# Reading a binding site on YbeY through side-chain swaps

How does a small helical protein hold a surface that is greasy in one place and acidic in the next? That is the problem posed by this site on the endoribonuclease YbeY from Actinomycetota, an enzyme family known for its role in ribosomal RNA maturation. A binder here must cover nonpolar side chains while answering the negative charges set among them.

These effects are all computed, not measured: they come from predicted structures, judged at the interface where the two proteins meet.

Target sequence: MMAVFVADEQSDVPVDTDRLSSLTSFVLAEQRVPSSMEVSVMAVDTATIHELNRTHMDSDKPTDVLAFPLDAPGEATDAPSILGDVVLCPAVAEAQAAEHGKTTQAEMDLLVVHGLLHLLGHDHAEDEERRIMFGLTDELLAGFAAAGVTEGSS

Starting binder sequence: QRKKKSSSVFDFLVRRFAKRMGLDEDDTEEIVELYNQLRPSNTLRTLYEAYNEAKKDGDGKQFLDLLKELVENQ

Here is the predicted structure of the unmutated complex.
């Protein structure tokens, strides 16, 4: 069993890395991603995600989560298969959670799922794509909660 | 092999490209060093474009050569 790596590279907001690892594994399994494909989720501070956003994106996307895809699921490769990496900013998630009346953890869960769906080729640039992606996000979060993948599914 | 605090995420992401291209540890360390020499002009977009070009040919040495050219031409 490989290949989910979660790292907390900031100290502004407490992050439950075990929960995020479980959520990531759940999403990948539900999306039928081969368990041999590597994925990381990294929590970073605001300055870091701003610099990542500046050096990578050429659009007006919010700087709360970024996705860095490498391989599509099921592509044959001679080297280690890497789906990609998700980078989120817990400080931004905390601010957004407060505005939306959510817990910070609920907002971080949502951002991780969105990042993973971006790695899988989902987009929300058009209304239909957005509806599909958000609907799938809701289903995955509800499934994670119902499955009780973590003992503290709150 | 310790990573510097504020650049460790960039270092990790850069190493993912090298790992995906099947490069050995010596070449991977060279990729990381070359990427760090692209600062302050470094862009993950530029790295990503070089990676995608090398990926089409399946040639990890081409990826390394592209980065060497970028560093030498800045």
């Amino acid at each position: 069993m490989m290949a989910v790596f979660v790292a907390d590279e900031q100290s502004d907001v407490p992050v439950d890395t075990d929960r995020l690892s479980s959520l990531t594994s759940f999403v990948l399994a539900e999306q039928r991603v081969p368990s041999s494909m590597e994925v990381s989720v990294m929590a970073v501070d605001t300055a870091t995600i701003h610099e990542l956003n500046r050096t990578h994106m050429d659009s007006d996307k919010p700087t709360d989560v970024l996705a860095f895809p490498l391989d599509a699921p099921g592509e044959a490769t001679d080297a280690p298969s890497i789906l990609g990496d998700v980078v989120l900013c817990p400080a931004v998630a905390e601010a957004q959670a407060a505005e939306h009346g959510k817990t910070t953890q609920a907002e971080m869960d949502l951002l991780v799922v969105h990042g993973l769906l971006h790695l899988l080729g989902h987009d929300h640039a058009e209304d239909e794509e957005r509806r599909i992606m958000f609907g799938l996000t809701d289903e995955l979060l509800a499934g994670f909660a119902a499955a009780g993948v973590t003992e503290g599914s709150s | 092999q310790r990573k510097k605090k504020s650049s460790s995420v960039f270092d990790f992401l850069v190493r993912r490209f090298a790992k995906r291209m099947g490069l050995d540890e010596d070449d991977t360390e060279e990729i990381v060093e070359l990427y760090n020499q692209l600062r302050p002009s470094n862009t993950l977009r530029t790295l990503y474009e070089a990676y995608n070009e090398a990926k089409k040919d399946g040639d990890g040495k081409q990826f390394l050569d592209l980065l060497k050219e970028l560093v030498e031409n800045q």

On the target, Phe5, Met42, Leu52, Phe68 and Leu70 offer nonpolar surface, while Glu9, Glu38, Glu51, Asp71, Glu75 and Asp85 bring negative charge. The binder is a 74-residue minibinder that meets them mainly with helix 1 and helix 3. Each candidate below changes the parent sequence, meaning the best design so far, and every swap is in the binder.

## Where helix 1 and helix 3 meet the Asp71 and Pro80 loops

What happens when p.Arg20Lys and p.Tyr48His are made together? In the parent sequence, Arg20 on helix 1 forms a salt bridge with the target's Asp71 and packs against Asp71 and Thr77. Tyr48 on helix 3 packs on the target's His56 and Pro69, and its side chain hydrogen-bonds to the backbone of Pro69.

Prediction: the pair is strongly harmful, and the parent sequence stays. The model finds no reliable placement for either new side chain, so replacement contacts cannot be read. Lysine keeps the positive charge of arginine, which suggests that charge alone may not be enough, but the pair cannot show which swap does the damage.

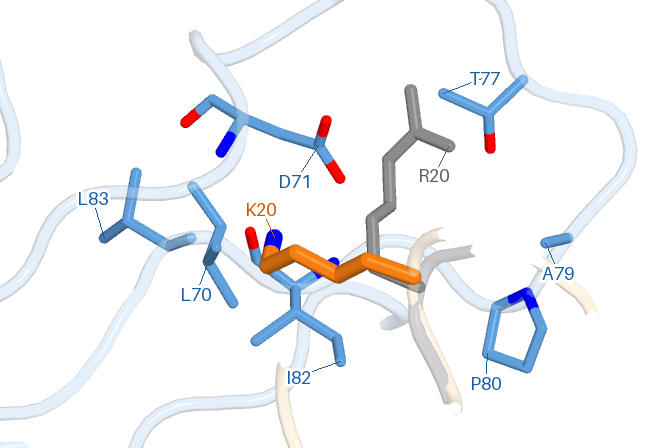
Close-up of p.Arg20Lys laid onto the earlier pose, with the old side chain gray, the new one orange and target residues including Leu70, Asp71 and Thr77 blue. Each close-up shows one of several predicted models, with close polar atoms joined by dashes; the text goes by what most predictions agree on, which may be fewer bonds.

What does p.Lys19Tyr do? Lys19 on helix 1 forms a salt bridge with the target's Glu38 and lies against Pro80 and Ile82.

Prediction: the swap is helpful, and this candidate becomes the parent sequence. Tyr19 hydrogen-bonds to the target's Glu38 and packs on Glu38, Pro80 and Ile82. Nearby, Arg20 gains packing on Leu70, while Phe17 loses its own contact there and Arg45 loses a backbone-to-backbone hydrogen bond with Thr55. A likely reason is that an aromatic ring suits the nonpolar Pro80 and Ile82 while the hydroxyl still gives Glu38 a polar partner.

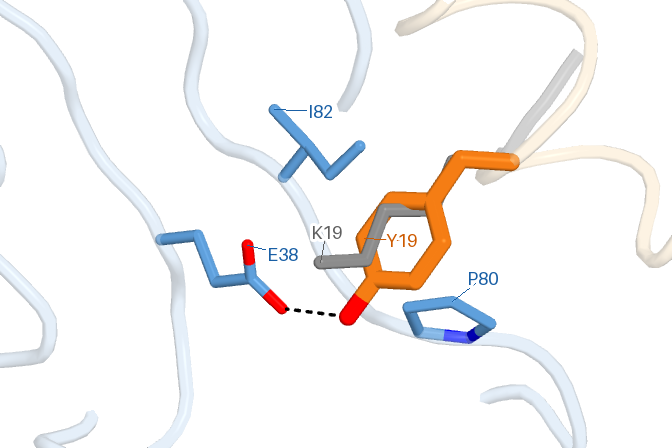
Close-up of p.Lys19Tyr with the target's Glu38, Pro80 and Ile82.

## Along helix 1, from Glu9 to Asp85

Can a new positive charge help at the start of helix 1, through p.Ser8Arg? Ser8 makes only marginal contact with the target's Glu9.

Prediction: the swap is harmless but brings no clear gain, so the parent sequence is kept. Arg8 does form a salt bridge with the target's Glu9. Why this adds nothing overall is not evident from the contacts.

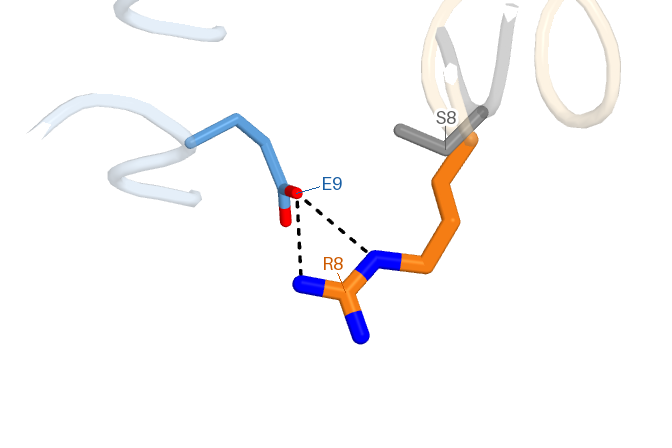
Close-up of p.Ser8Arg with the target's Glu9.

Is a flexible nonpolar side chain a fair substitute for an aromatic one in p.Phe12Met? Phe12, on helix 1, packs on the target's Phe5, Ser40 and Met42.

Prediction: the modelled interface deteriorates badly, and the parent sequence remains. Met12 has no dependable modelled position, so its contacts are unknown. Methionine is nonpolar too, so the missing aromatic ring is a plausible cause.

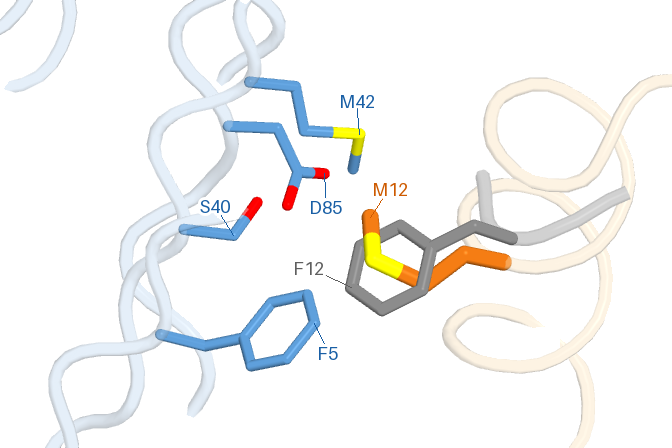
Close-up of p.Phe12Met with target residues including Phe5, Ser40 and Met42.

Does p.Arg16Lys preserve what matters, given that the positive charge is retained? Arg16, also on helix 1, forms salt bridges with the target's Glu38 and Asp85 and packs on Ile82 and Asp85.

Prediction: the swap is severely damaging, and the parent sequence is unchanged. No trustworthy pose emerges for Lys16. Arginine's larger charged group may be better able to serve two acidic residues at once than lysine's single amine.

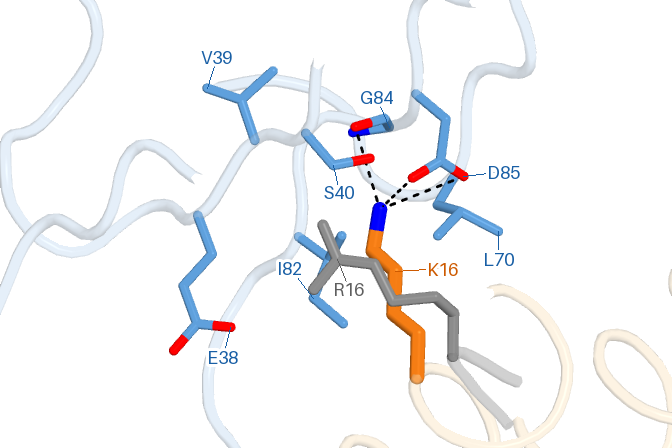
Close-up of p.Arg16Lys with target residues including Glu38, Ile82 and Asp85.

## The Met42 surface, and Tyr19 beside Glu38

How does the site take two larger aromatic side chains, p.Val9Trp and p.Arg45Phe? Val9 on helix 1 packs on the target's Glu9, Met42, Val44 and Thr48. Arg45 on helix 3 packs on the target's Asp58 and forms a salt bridge with it.

Prediction: this candidate underperforms the parent sequence in silico, which therefore stands. The whole pose shifts. Trp9 now packs on the target's Phe5, Glu9, Met42 and Val87, and Phe45 on His56. Arg16 gains packing on Glu38, and Phe17 on Leu70 and Ile82, but Phe10 loses Glu51 and Leu52, and Phe12 loses Met42. The bulk of tryptophan may be hard to fit without moving its neighbors, though the two swaps are not separated.

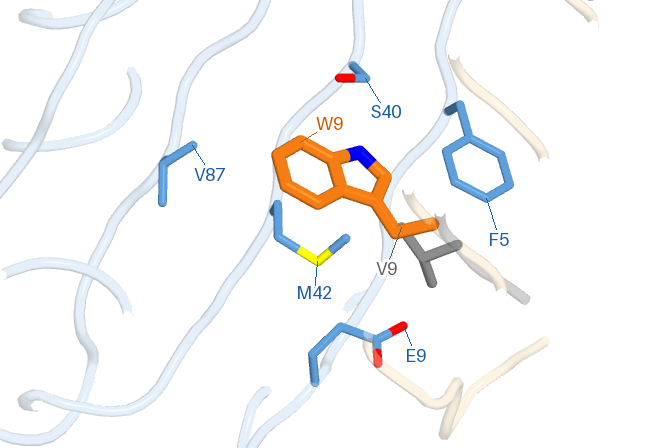
Close-up of p.Val9Trp, the old binder laid onto the new pose, with target residues including Phe5, Glu9, Met42 and Val87.

Is nonpolar bulk alone enough at position 19, in a candidate carrying p.Tyr19Ile and p.Tyr48His? Tyr19 hydrogen-bonds to the target's Glu38 and packs on Glu38, Pro80 and Ile82. Tyr48 packs on the target's His56 and Pro69 and bonds to the backbone of Pro69.

Prediction: the pair is harmful, and the parent sequence holds. Ile19 keeps the target's Pro80 and Ile82 but not Glu38, as its side chain cannot hydrogen-bond. His48 packs on and hydrogen-bonds to the target's His56, leaving Pro69. Elsewhere, Arg20 reaches Thr77, and Arg45 packs on His56 and regains its backbone bond with Thr55, while Tyr51 loses a hydrogen bond to Asp71. Both swaps give up polar contacts, and either could be responsible.

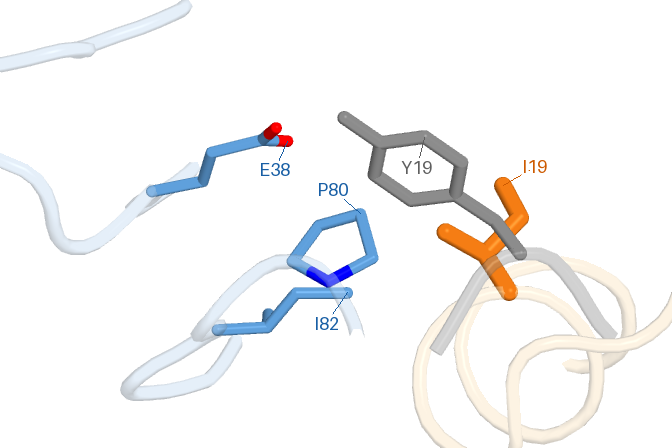
Close-up of p.Tyr19Ile with the target's Glu38, Pro80 and Ile82.

## The two arginines of helix 1

Can a short, neutral polar side chain stand in for Arg20, as in p.Arg20Asn? In the current parent sequence, Arg20 forms a salt bridge with the target's Asp71 and packs on Leu70, Asp71 and Ile82.

Prediction: the swap is highly damaging, and the parent sequence stays in place. Asn20 cannot be placed with any confidence. Asparagine is shorter and uncharged, so it probably cannot replace either the salt bridge or the packing.

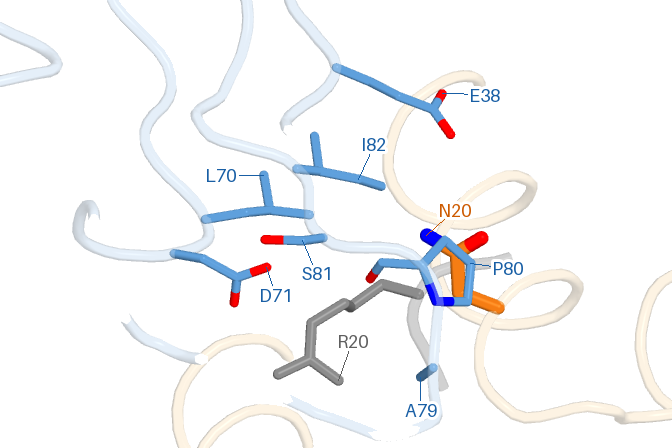
Close-up of p.Arg20Asn laid onto the earlier pose, with target residues including Leu70, Asp71 and Ile82.

What if the side chain at position 16 is removed altogether, by p.Arg16Gly? Arg16 still holds the target's Glu38 and Asp85 through salt bridges and packs on Ile82 and Asp85.

Prediction: the modelled interface deteriorates sharply, so nothing is carried forward. The model is unsure where this candidate sits. Glycine has no side chain with which to answer the two acidic residues, which likely accounts for much of the loss.

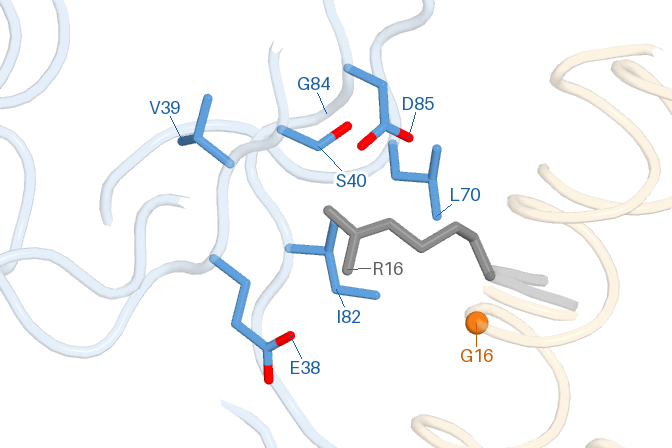
Close-up of p.Arg16Gly laid onto the earlier pose, with target residues including Glu38, Ile82 and Asp85.

Can an aromatic ring take over at position 20 if helix 3 also loses one, through p.Arg20Tyr and p.Tyr51Gly? Arg20 has the contacts just described with the target's Leu70, Asp71 and Ile82. Tyr51 packs on the target's Leu70 and hydrogen-bonds to Asp71.

Prediction: the combination is deeply harmful, and the parent sequence is retained. Tyr20 packs on the same three target residues and hydrogen-bonds to Asp71, but Gly51 has no lasting contact. Tyr48 loses its packing on Pro69 and its bond to that residue's backbone, and Lys55 loses its bond to the backbone of Leu70. Losing the side chain at 51 may loosen this part of helix 3, but the loss of charge at 20 could matter as well.

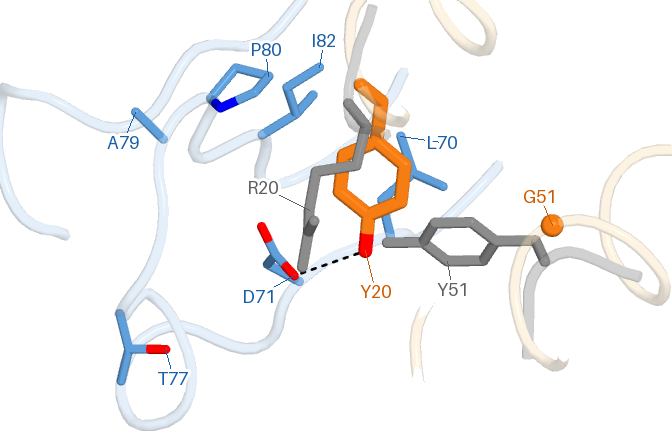
Close-up of p.Arg20Tyr and p.Tyr51Gly with target residues including Leu70, Asp71 and Ile82.

And p.Arg20His on its own? The swap again replaces the salt bridge to the target's Asp71 and the packing on Leu70, Asp71 and Ile82.

Prediction: the candidate falls far short of the parent sequence in silico, and the parent stays. His20 turns to other target residues, hydrogen-bonding to Glu38 and packing on Glu38, Pro80 and Ile82. Tyr19 loses its bond to Glu38, Arg16 its salt bridge there, and Leu13 its packing on Phe68. Phe17 gains Leu70 and Ile82, and Tyr48 gains Leu70. The likeliest problem is that Asp71 loses its charged partner at position 20.

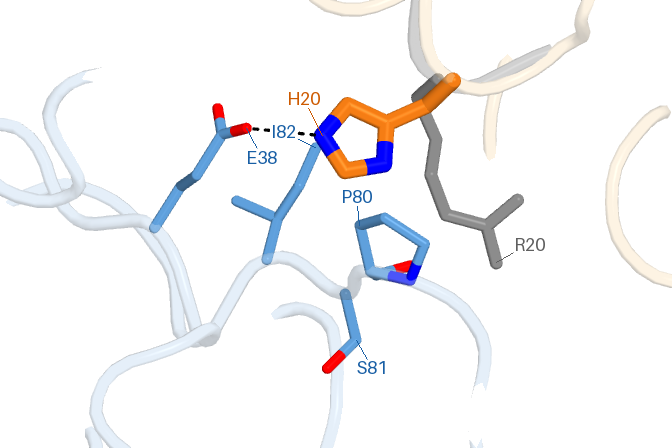
Close-up of p.Arg20His, the old binder laid onto the new pose, with target residues including Glu38, Pro80 and Ile82.

## Phe12, and the helix 3 face

If an aromatic ring is kept at position 12, does the site accept p.Phe12Tyr alongside p.Lys55Asn? Phe12 packs on the target's Phe5, Ser40 and Met42. Lys55 on helix 3 forms salt bridges with the target's Asp71 and Glu75, and its side chain hydrogen-bonds to the backbone of Leu70.

Prediction: the pair is extremely harmful, and the parent sequence survives. Neither new side chain has a credible modelled position. Tyrosine brings a polar hydroxyl to a largely nonpolar spot and asparagine removes a positive charge; either change could contribute.

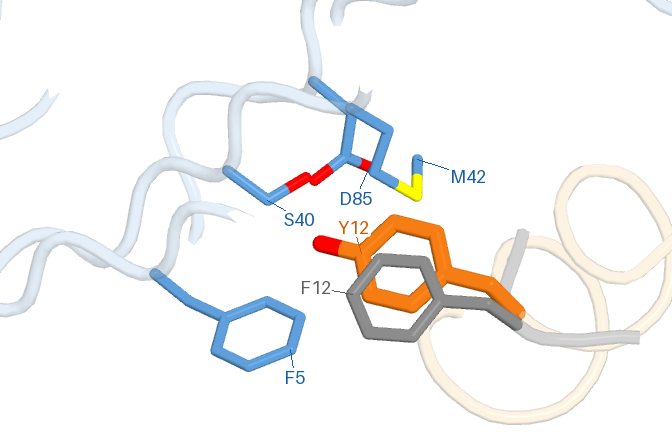
Close-up of p.Phe12Tyr laid onto the earlier pose, with target residues including Phe5, Ser40 and Met42.

What follows when helix 3 takes p.Arg45Tyr and p.Tyr51Phe? Arg45 packs on the target's Asp58 and forms a salt bridge with it. Tyr51 packs on the target's Leu70 and hydrogen-bonds to Asp71.

Prediction: the pair is advantageous, and this candidate is the new parent sequence. Tyr45 packs on the target's Asn53, Thr55 and Phe68, while Phe51 keeps Leu70 without the bond to Asp71. Val9 gains Leu52, Phe17 gains Leu70 and Thr43 gains Arg54, although Tyr48 loses its packing on Pro69. Aromatic packing on Phe68 may outweigh the lost salt bridge, but the swaps arrive together and share the credit.

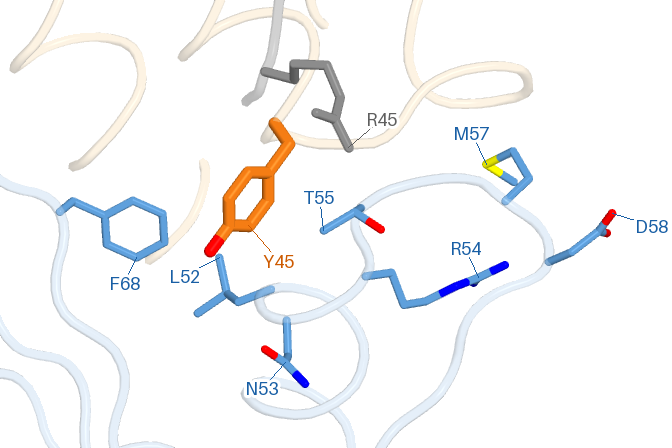
Close-up of p.Arg45Tyr with target residues including Asn53, Thr55 and Phe68.

## Position 10, facing Glu51 and Leu52

Does position 10 need a ring, or only a nonpolar side chain? The candidate combines p.Phe10Leu with p.Ser41Glu. Phe10 on helix 1 packs on the target's Glu51 and Leu52, and Ser41, in a loop, is at most a faint neighbor of Met57.

Prediction: the pair is tolerated, with no meaningful change, and the parent sequence is kept. Leu10 still packs on the target's Leu52, and Glu41 has no stable contact. Leu13 gains Leu52 and Tyr48 regains Pro69, while Val9 loses Leu52, Phe12 loses Phe5 and Arg20 loses Leu70. Leucine is still nonpolar, which probably suits Leu52.

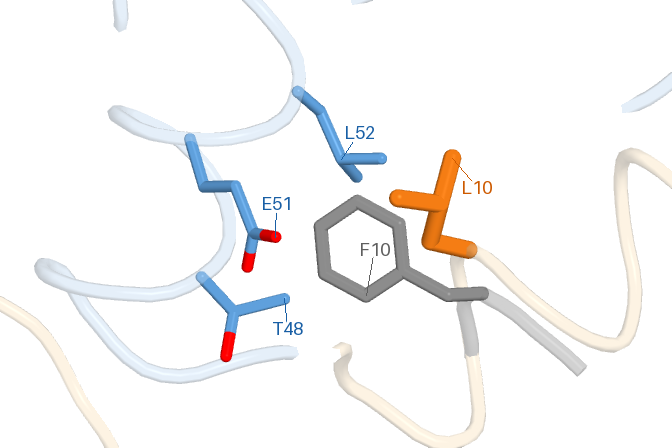
Close-up of p.Phe10Leu with the target's Thr48, Glu51 and Leu52.

With acidic Glu51 so close, is a positive charge welcome in p.Phe10Arg, made here with p.Lys61Met? Phe10 packs on the target's Glu51 and Leu52, and Lys61 on helix 4 has no settled contact with the target.

Prediction: the pair is very damaging, and the parent sequence remains. The model is not sure of the position of either new residue. Arginine gives up nonpolar surface facing Leu52, but this candidate alone cannot assign the blame.

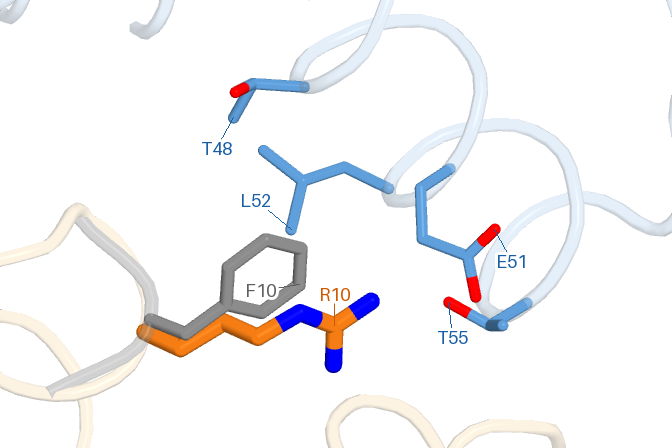
Close-up of p.Phe10Arg with target residues including Glu51 and Leu52.

And with p.Phe10Arg alone, where the same packing on the target's Glu51 and Leu52 is at stake?

Prediction: the swap is still strongly harmful by itself, so the parent sequence goes on. Arg10 does form a salt bridge with the target's Glu51, and Lys5 gains packing on Glu9. However, Arg39 loses its own salt bridge with Glu51, Val9 loses Leu52 and Arg20 loses Leu70. The new charge seems to duplicate a partner Glu51 already has, at the cost of nonpolar packing.

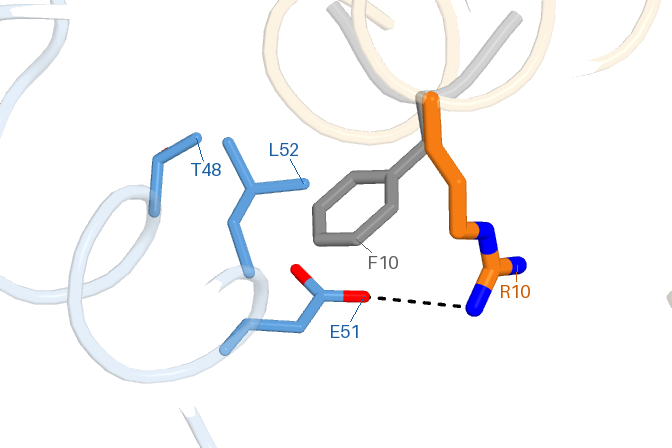
Close-up of p.Phe10Arg as a single swap, with the target's Thr48, Glu51 and Leu52.

## Phe17 and the far end of helix 3

Is the ring at position 17 essential, or will p.Phe17Met do? Phe17 on helix 1 packs on the target's Leu70.

Prediction: the swap is harmless, with no real change, and the parent sequence is kept. Met17 has only a weak contact with the target's Leu70. Arg20 gains hydrogen bonds to Thr77 and to the backbone of Pro80 but loses packing on Leu70; Val9 loses Leu52 and Leu44 loses Phe68. Methionine is still nonpolar, which may be all this position needs.

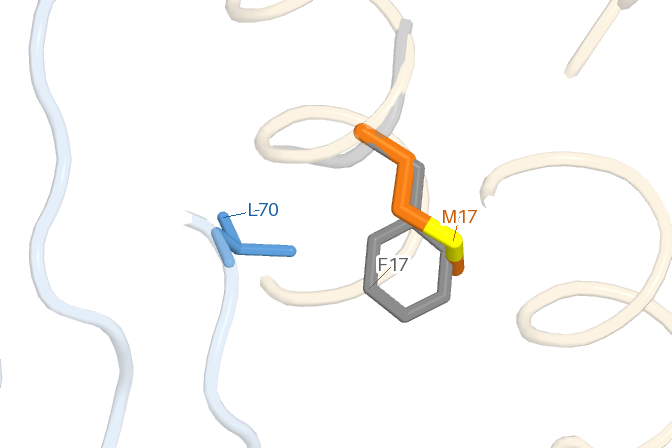
Close-up of p.Phe17Met with the target's Leu70.

What does reversing a charge do in p.Asp57Arg? Asp57, on helix 3, has no steady contact with the target.

Prediction: the swap is tolerated, with essentially no effect, and the parent sequence stays. Arg57 finds no steady partner either, which fits a position outside the interface.

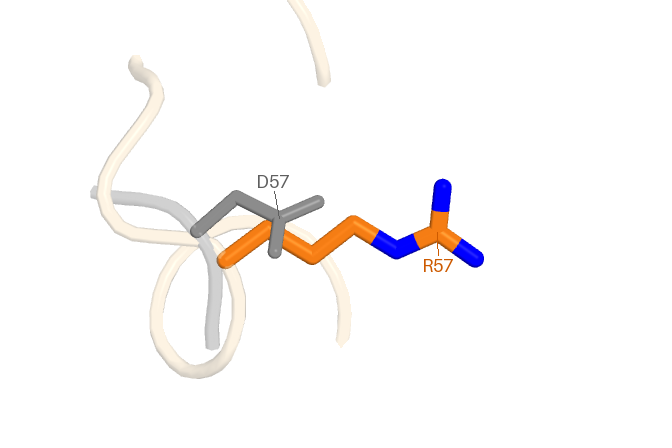
Close-up of p.Asp57Arg, with no target residue near enough to be drawn.

Can helix 3 trade its charge for another ring, with p.Phe51Tyr and p.Lys55Phe together? Phe51 packs on the target's Leu70. Lys55 forms salt bridges with Asp71 and Glu75 and hydrogen-bonds to the backbone of Leu70.

Prediction: the pair is profoundly harmful, and the parent sequence is not replaced. Neither Tyr51 nor Phe55 keeps a steady contact with the target. Val9 also loses Leu52, Arg39 loses its salt bridge with Glu51 and Thr43 loses Arg54. Phenylalanine cannot pair with the acidic residues as lysine does, a likely part of the loss, though the swap at 51 is not ruled out.

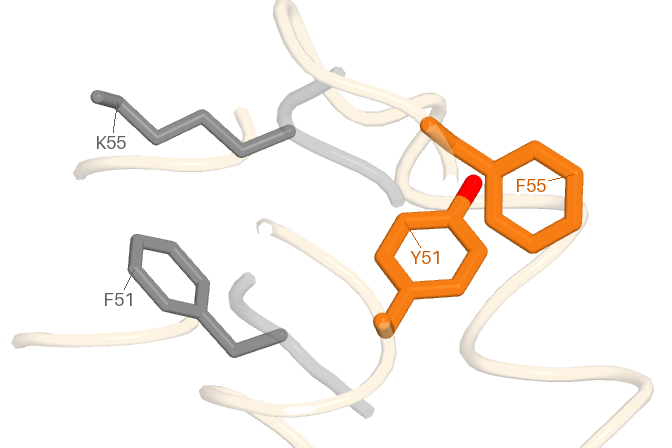
Close-up of p.Phe51Tyr and p.Lys55Phe, the old binder laid onto the new pose, with no target residue near enough to be drawn.

## The final design and what the site wants

The best design overall carries p.Lys19Tyr, p.Arg45Tyr and p.Tyr51Phe, and it is predicted to be far better than the starting binder. Whether it binds in reality is unknown.

Final binder sequence: QRKKKSSSVFDFLVRRFAYRMGLDEDDTEEIVELYNQLRPSNTLYTLYEAFNEAKKDGDGKQFLDLLKELVENQ

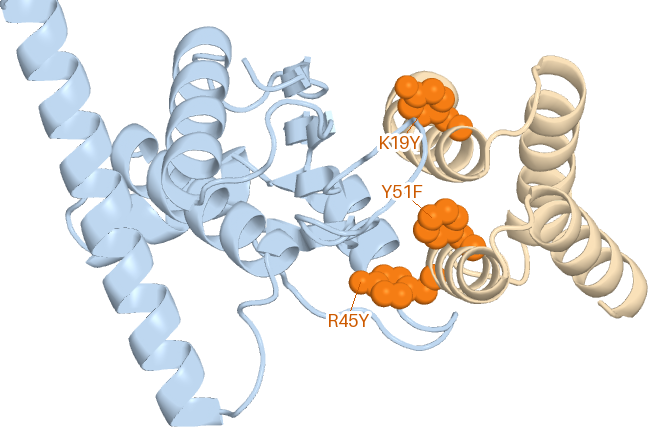
The whole final complex, with the target pale blue, the binder pale orange and the side chains that differ from the start shown as orange spheres.

The predictions favor a nonpolar strip on helix 1 flanked by precisely chosen charges. Phe12 should stay phenylalanine against the target's Phe5 and Met42: methionine fails alone, and tyrosine fails in a pair. Position 10 wants a nonpolar side chain facing Leu52; leucine is tolerated in a pair, but arginine is harmful even alone. Position 17 is more forgiving, accepting methionine beside Leu70.

Arginine is favored at 16, where it answers Glu38 and Asp85, and at 20, where it answers Asp71. Every replacement tried at either position is strongly harmful, including lysine, although lysine at 20 is seen only in a pair. Position 19 favors tyrosine, which combines packing on Pro80 and Ile82 with a hydrogen bond to Glu38.

On helix 3, the predictions favor tyrosine at 45 near Phe68 together with phenylalanine at 51 on Leu70, a benefit seen only for the two combined. Keeping Lys55 near Asp71 and Glu75, and Tyr48 by Pro69, looks prudent, but their replacements were always tested with other swaps. The same doubt covers Val9, where tryptophan appears only in a losing pair.

What should be avoided is charge in place of nonpolar packing, as at position 10, and the assumption that any positive side chain can replace arginine. Nor is a new salt bridge a gain in itself: the one made by arginine at position 8 leaves the prediction unchanged.